Reading a minibinder interface on a glycerol uptake antiterminator

The target is the glycerol uptake operon antiterminator regulatory protein from Lacticaseibacillus, possibly just one domain of it, and the binder is a helical, 63-residue miniprotein.

Target: MVIPSLINGRDLNYALRVPSKVILLSGVSIGNLREFVHAIHENQKQAVAHIDILGGFKSDDIGMHLLKNLYKLDGILSANVRALSQGKHWGMTTIYRLPLIDSLSLAKAHDFLKNSDSYDAVQVLPAVGAIAEVKRIKQMVTHKPLIASGLLETRNQVKLAFSSGYQLIATSQKDLW

Starting design: MTEEEILKKFEEAQKKFIERKEKEGKIVTLKSIISLYIFREIAKEKDPNLITEEGMEEYLKEN

Predicted starting complex, target first:
Amino acid sequence: MVIPSLINGRDLNYALRVPSKVILLSGVSIGNLREFVHAIHENQKQAVAHIDILGGFKSDDIGMHLLKNLYKLDGILSANVRALSQGKHWGMTTIYRLPLIDSLSLAKAHDFLKNSDSYDAVQVLPAVGAIAEVKRIKQMVTHKPLIASGLLETRNQVKLAFSSGYQLIATSQKDLW
Amino acid sequence: MTEEEILKKFEEAQKKFIERKEKEGKIVTLKSIISLYIFREIAKEKDPNLITEEGMEEYLKEN
Repeated sequence: MVIPSLINGRDLNYALRVPSKVILLSGVSIGNLREFVHAIHENQKQAVAHIDILGGFKSDDIGMHLLKNLYKLDGILSANVRALSQGKHWGMTTIYRLPLIDSLSLAKAHDFLKNSDSYDAVQVLPAVGAIAEVKRIKQMVTHKPLIASGLLETRNQVKLAFSSGYQLIATSQKDLW
Repeated sequence: MTEEEILKKFEEAQKKFIERKEKEGKIVTLKSIISLYIFREIAKEKDPNLITEEGMEEYLKEN
């Protein structure tokens, strides 16, 4: 699946017309989140928000409750493991955001991925690193979907991500949707 | 069956599965939608003919 990553609200109507059943909201705030989620649901699609960059949002227990029950959000993308646990508690689908930075951060991610059930999928970025490290990622994550993202700008990069072992990709590049 | 044929078979079956559930007034969760991609990998390895609406229903009951 190619997941549209929506960074500009003007592209919503186009994203609603593409085959993906999932839209990732990366450029929204608490001021307009409900409007986007409503439009996504009217088109029989699921809404995920990247909550670490959600404008005006605090990821405390009340904030997570509101994302599910007021904003009707279907899922969250976060690198914050406590927010994933809270999101799962409120019945949202959780996607762990794993930026490939260095060996220490990967070792900490390994402990979380092996020992926690608070995530339903893993997004790995940037895509070039995700592809290069796919064997290591597969050793840490079993029986969960893997999403490649970050600087996916060409069809060849998308094909390579899929052939490497990622089931899904996320991109803001509209001509890949 | 080729990789491309498996992908097309999966997309068609998943679309039909979701549409049928919606007509029945049921919600197919985001977790279910993305989990079916693991079912695709399992079926691709074992038997691509398992890639049907019924195969998806069975997988989601067990997982």

The starting design sits mainly on its second helix. Leu30 rests against the target's Val22, Gln46, Val48, Asp74 and Thr93, while Lys31 forms a salt bridge with target Asp120. Further along, Ile34 and Ile38 cover the target's His143 to Pro145 loop, Tyr37 lies against target Met1 and Gln167, and Glu41 also meets Gln167. From the first helix, Ile18 and Glu22 reach the target's Lys21 and Gln44 respectively.

All structures and outcomes here come from computational prediction of the interface, not from measurement. Substitutions are always in the binder, and each mutant is built from and compared with the incumbent, the best design so far.

1. Ala43Met with Glu62Asn leaves predicted affinity about the same. Neither position holds a steady contact with the target before or after, which fits the flat result. Glu22 slips off target Gln44, and Ile38 off target His143, at no evident cost. The starting design stays.

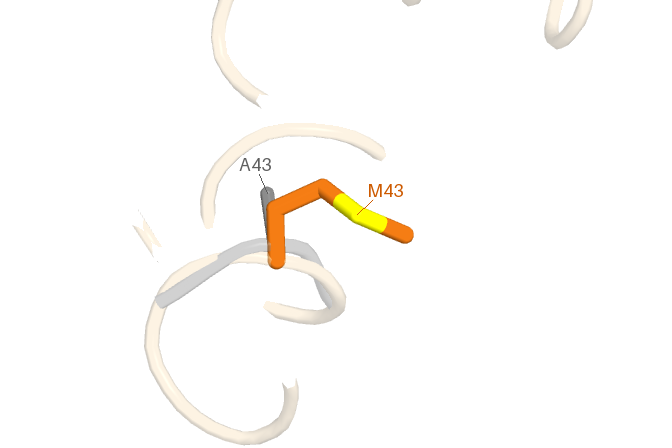
Ala43Met, with no target residue near enough to draw; in all close-ups the old side chain is gray, the new one orange and target residues blue. Dashes in these pictures mark polar contacts in a single prediction; the text goes by what most predictions agree on, which may be fewer bonds.

2. With Val28Phe and Tyr37His, the modelled interface deteriorates sharply. Val28, in a loop, only grazes target Gln46, whereas Tyr37 packs against target Met1 and Gln167. The mutant cannot be placed with confidence, so its contacts are unknown. Histidine's smaller, more polar ring may cover that surface poorly, but the bulky phenylalanine could also be responsible.

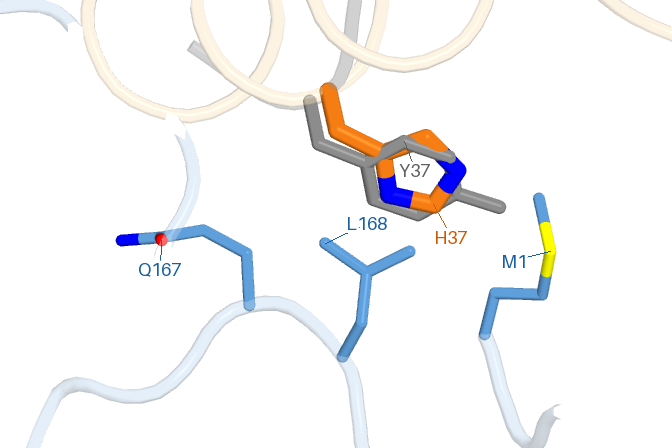
Tyr37His, laid onto the earlier design's pose, beside target Met1, Gln167 and Leu168.

3. The Leu30Phe, Tyr37Asn mutant is predicted to bind far worse. Again there is no reliable placement. Phenylalanine may be too large for leucine's seat around target Val22 and Thr93, and asparagine offers little of tyrosine's broad packing surface. With both contact points changed, the blame cannot be divided.

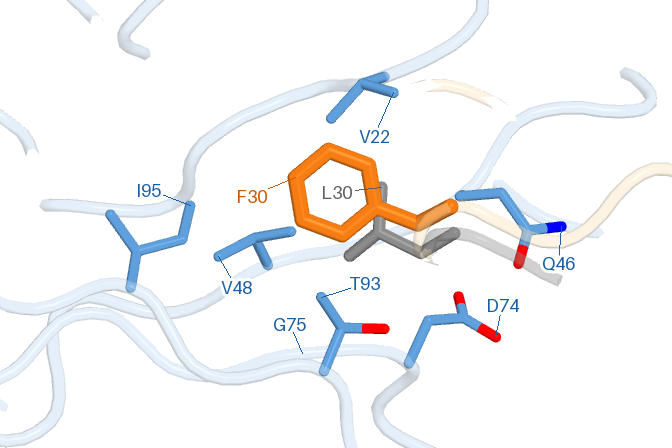
Leu30Phe among target Val22, Gln46, Val48, Asp74 and Thr93.

4. Val28Leu plus Ser35Phe makes no real difference to the modelled interaction. Leu28 skims target Gln46 just as valine does. Ser35 hardly reaches target Pro145, while Phe35 lies against it and against Asp120 and Lys144. Ile38 trades target His143 for Gln167. Extra contact evidently does not guarantee a gain, and the incumbent stays.

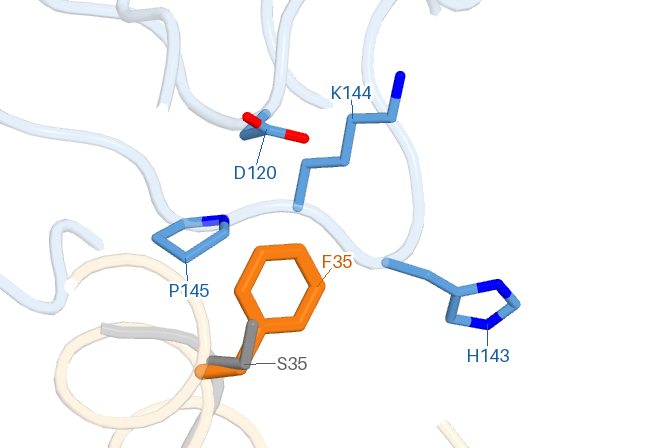
Ser35Phe with target Asp120, His143, Lys144 and Pro145.

5. Glu22Asp and Tyr37Phe make the modelled interaction much weaker. The shorter Asp22 nearly loses target Gln44, and Ile38 leaves target His143, but mutant 1 tolerates similar losses. That casts suspicion on Phe37, although it keeps target Met1 and Gln167 and adds Leu168. The missing hydroxyl may matter, but the contacts do not show how.

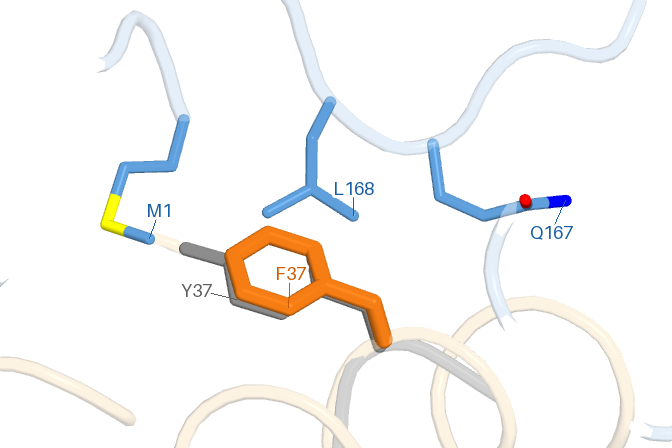
Tyr37Phe against target Met1, Gln167 and Leu168.

6. Predicted affinity is lower with Ile18Met and Val28Ile. Ile18 packs against target Lys21, whereas the more flexible methionine finds no steady partner, and Glu22 leaves target Gln44. Ile28 gains a backbone hydrogen bond to target Gln46, which apparently does not compensate. The lost packing on the lysine is a plausible cause.

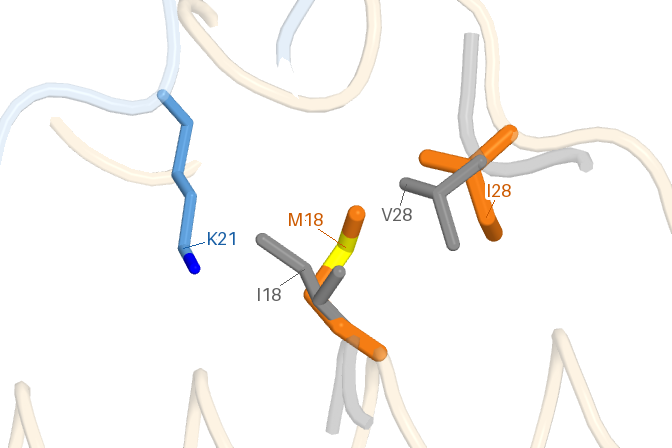
Val28Ile and Ile18Met, with target Lys21.

7. Val28Ala combined with Ile38Val is predicted to bind worse. Position 28 remains on the fringe of target Gln46. The shorter Val38 keeps target Pro145 and picks up Gln167, but gives up His143 and Lys144, and Glu22 loses target Gln44. Position 38 probably needs more reach to cover that loop.

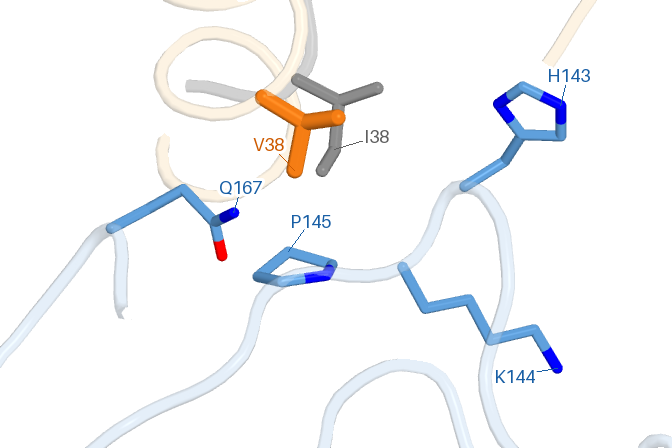
Ile38Val with target His143, Lys144, Pro145 and Gln167.

8. With Lys15Asp and Ser35Leu, the modelled interface improves. Lys15 has no steady partner, but Asp15 forms a salt bridge with target Lys21. Leu35 packs on target Pro145, which serine only brushes. Gln14, Val28 and Ile34 gain contacts with the target's Lys21, Gln46 and Leu168 respectively, while Glu22 loses Gln44. Charge pairing and nonpolar packing may both contribute, and both substitutions enter the new incumbent.

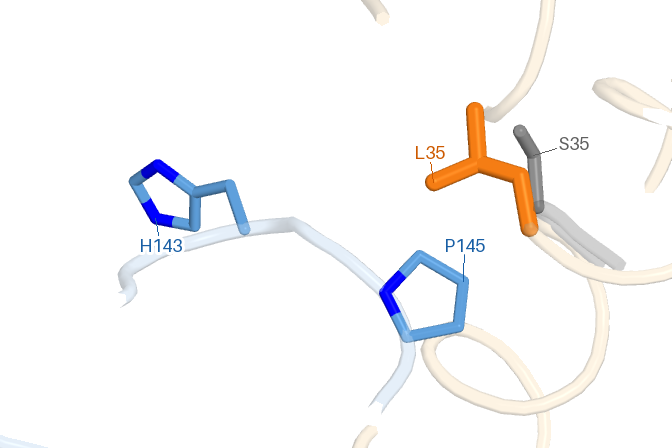
Ser35Leu beside target His143 and Pro145.

9. Val28Lys with Tyr37Phe gives a much lower predicted affinity. The incumbent's Val28 has a backbone hydrogen bond to target Gln46 and its Tyr37 packs on target Met1 and Gln167, but the mutant has no dependable pose. Phe37 has now fared badly with different partners, which strengthens the case for tyrosine without clearing the lysine.

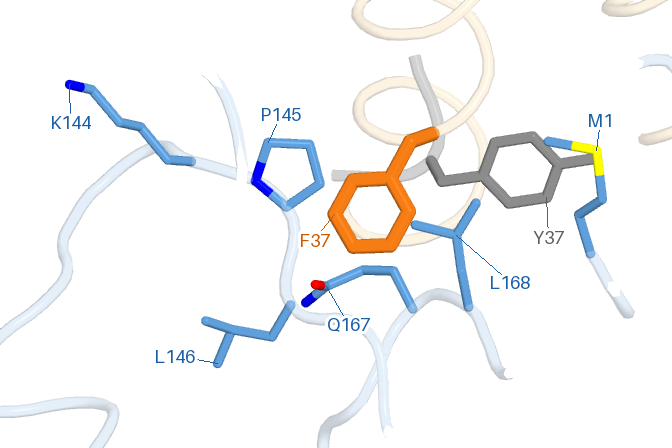
Tyr37Phe, laid onto the earlier design's pose, near target Met1, Pro145, Gln167 and Leu168.

10. Ile18Trp and Tyr37Met leave the modelled interaction far weaker. Trp18 loses isoleucine's hold on target Lys21, and Gln14 and Asp15 let go too, although Glu22 forms a salt bridge there instead. Val28 loses its bond to target Gln46. Met37 keeps target Gln167 but exchanges Met1 for Pro145 and Leu168. With both helices disturbed, either substitution could be costly.

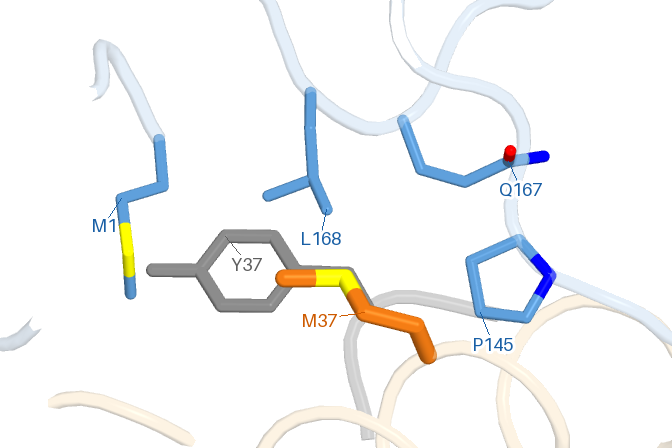
Tyr37Met with target Met1, Pro145, Gln167 and Leu168.

11. The Leu30Ile, Ile38Leu mutant is predicted to bind about as well as the incumbent. Ile30 meets the same target residues as leucine, and Leu38 retains target His143, Lys144 and Gln167 while losing Pro145. Gln14 and Ile33 also shed contacts. Both sites seem to tolerate a branched hydrophobic side chain of the same size, but neither substitution is kept.

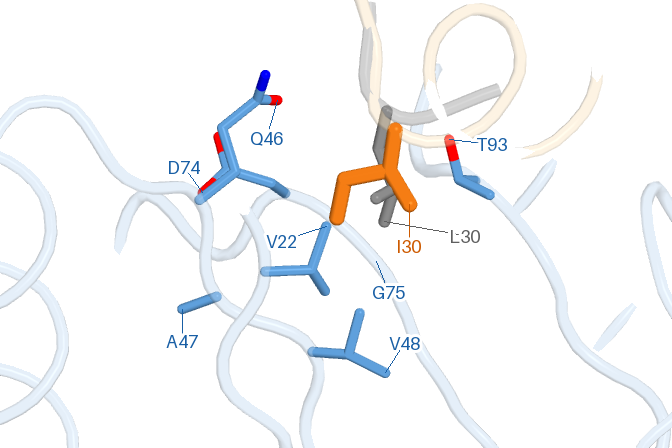
Leu30Ile among target Val22, Gln46, Val48, Asp74 and Thr93.

12. Glu41Asp with Ala43Met makes the modelled interaction stronger. In the incumbent, Glu41 both packs against and hydrogen-bonds to target Gln167, and Asp41 keeps just the bond. Met43 has no steady contact, and Val28 loses its bond to target Gln46. Since Ala43Met appears in the neutral mutant 1, aspartate is the likelier contributor, perhaps by making the bond with a less flexible side chain. Both are carried forward.

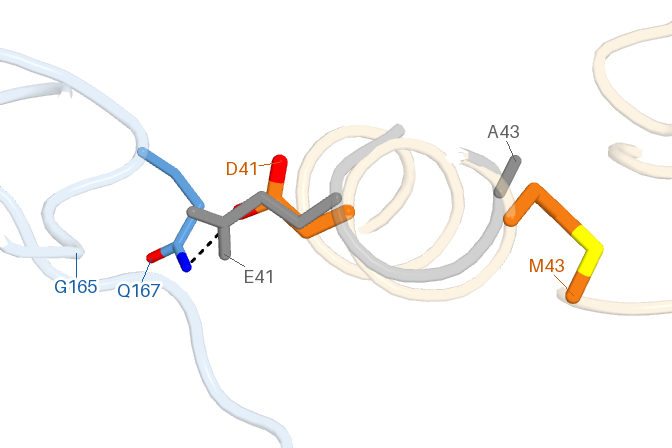
Glu41Asp and Ala43Met, with target Gly165 and Gln167.

13. Predicted affinity falls steeply with Asp15Asn and Leu30Gln. The salt bridge to target Lys21 becomes a neutral hydrogen bond. Gln30 keeps target Val22 and Thr93 and makes backbone hydrogen bonds involving Gln46 and Ala47, but no longer packs on Gln46 or Asp74. Gln14 and Val28 also gain hydrogen bonds, yet these seem a poor exchange for a charge pair and a hydrophobic anchor.

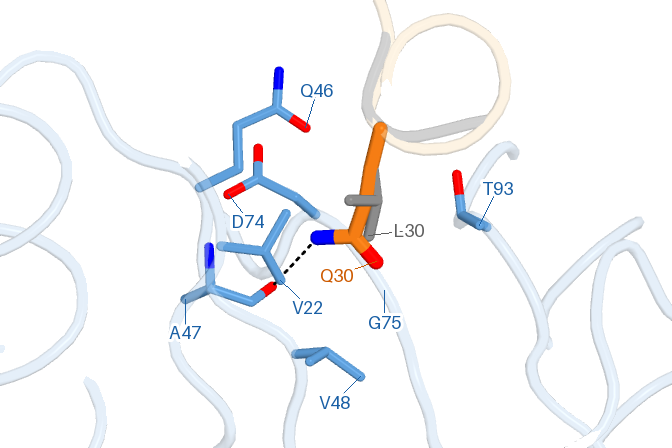
Leu30Gln among target Val22, Gln46, Ala47, Asp74 and Thr93.

14. Under Leu35Met and Tyr37Ile, the modelled interface deteriorates greatly. Leu35 only lightly touches target His143 and Pro145 by now, and Met35 has no steady contact. Ile37 meets target Met1, Gln167 and Leu168, while Gln14 and Lys31 lose packing on target Lys21 and Thr93. The contacts hardly explain so large a drop, but hydrophobic character alone seems insufficient at position 37.

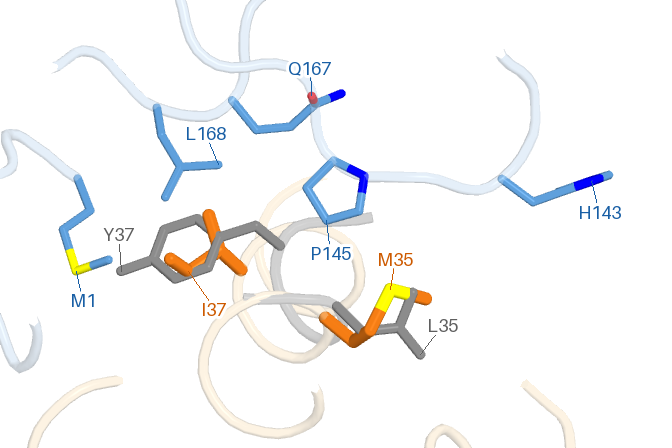
Tyr37Ile and Leu35Met, with target Met1, His143, Pro145, Gln167 and Leu168.

15. Ile33Met together with Asp41Lys is predicted to bind much worse. Met33 keeps isoleucine's contact with target Lys21 but loses Gln46. Lys41 gives up the hydrogen bond to target Gln167 and puts a positive charge near target Lys138. Repulsion and the lost contacts probably outweigh what Val28 and Leu35 regain.

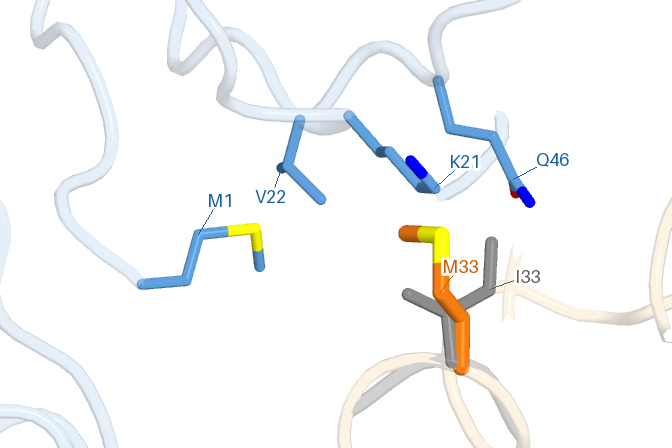
Ile33Met with target Met1, Lys21, Val22 and Gln46.

16. Asp15Glu and Ile38Asn give a far weaker modelled interaction. Glu15 has the same charge as aspartate but scarcely reaches target Lys21, suggesting that geometry matters too, and Gln14 loses its packing there. Asn38 keeps target Pro145 and hydrogen-bonds to Gln167 and the His143 backbone, but stops packing on Lys144 and Gln167. As in mutant 13, polar bonds may be a poor replacement for hydrophobic cover.

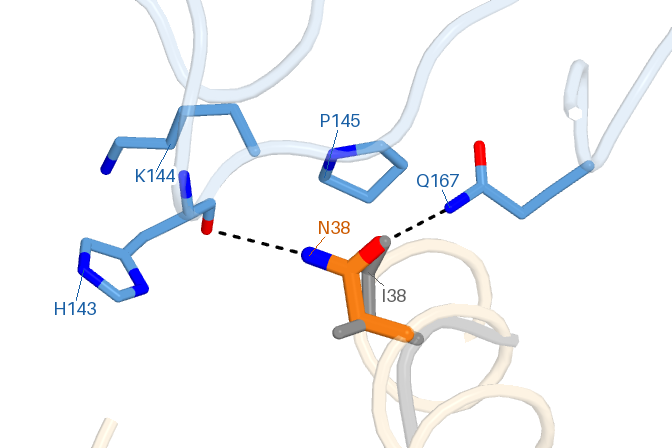
Ile38Asn with target His143, Lys144, Pro145 and Gln167.

17. With Leu7Phe and Glu22Lys, predicted affinity is higher. Leu7 has no steady contact, but Phe7 reaches Phe162 on a target helix, a natural aromatic pairing. Position 22 has no steady partner either way. Glu11 gains a salt bridge and Gln14 a hydrogen bond to target Lys21, and Tyr37 adds target Leu168, while Lys31 and Ile33 lose some packing. Phe7 is the more obvious explanation, though it is not tested alone. This mutant becomes the incumbent.

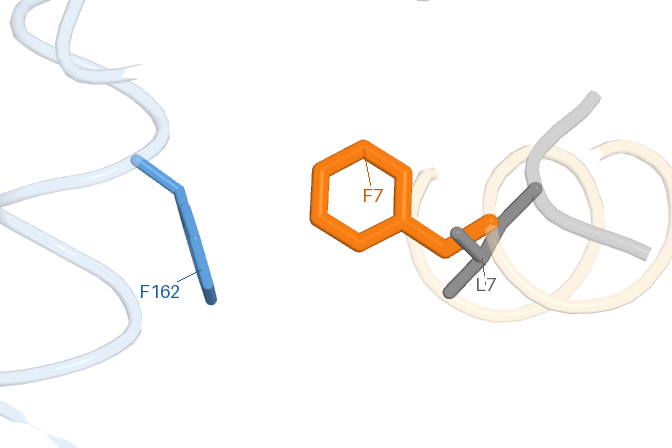
Leu7Phe beside target Phe162.

18. Phe7Val with Glu11Tyr makes the modelled interface deteriorate severely. Valine falls short of target Phe162, and Tyr11 only brushes target Met1 and Lys21 where glutamate forms a salt bridge. Arg40 also loses its hydrogen bond to the backbone of target Gln167. The result supports a role for the first helix's new contacts, without showing which matters more.

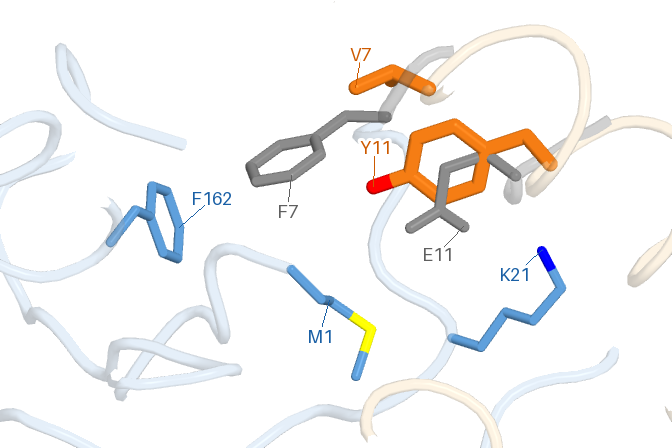
Glu11Tyr and Phe7Val, with target Met1, Lys21 and Phe162.

The best design overall is mutant 17, which carries Leu7Phe, Lys15Asp, Glu22Lys, Ser35Leu, Glu41Asp and Ala43Met. Its interface is modelled with confidence, and it is predicted to bind far better than the starting design.

Final design: MTEEEIFKKFEEAQDKFIERKKKEGKIVTLKSIILLYIFRDIMKEKDPNLITEEGMEEYLKEN

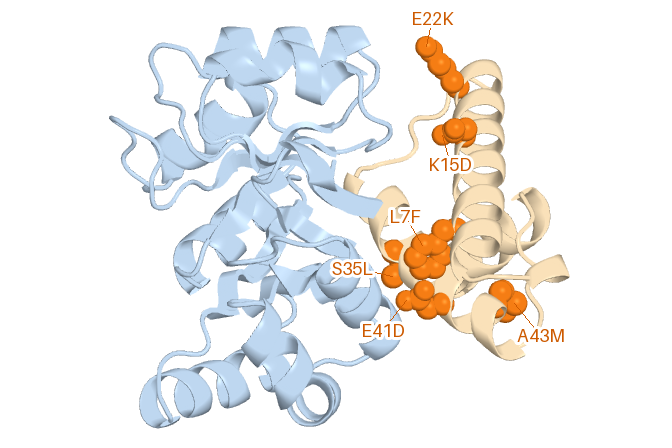
The whole final complex, with the target pale blue, the binder pale orange and side chains that differ from the start as orange spheres.

For this target, the predictions favor a second helix anchored by leucine or isoleucine at position 30, against target Val22 and Thr93, and at position 38, over the target's His143 to Pro145 loop. Ile33 and Ile34 fill in between, and Lys31 pairs with target Asp120, although neither Lys31 nor Ile34 is ever varied. Position 37 is best left as tyrosine, against target Met1, Gln167 and Leu168: every mutant replacing it fares far worse, though always alongside another substitution. A short acid at position 41 suits target Gln167, whose backbone also bonds to Arg40.

On the first helix, the predictions favor surrounding target Lys21 with Glu11, Gln14, Asp15 and Ile18, and placing an aromatic ring at position 7 against target Phe162. Positions 22, 35 and 43 make little or no direct contact in the final design. The changes to avoid, as far as paired substitutions can show, are polar residues at 30 or 38, a smaller side chain at 7 or 38, a positive charge at 41, and anything that loosens the grip on target Lys21.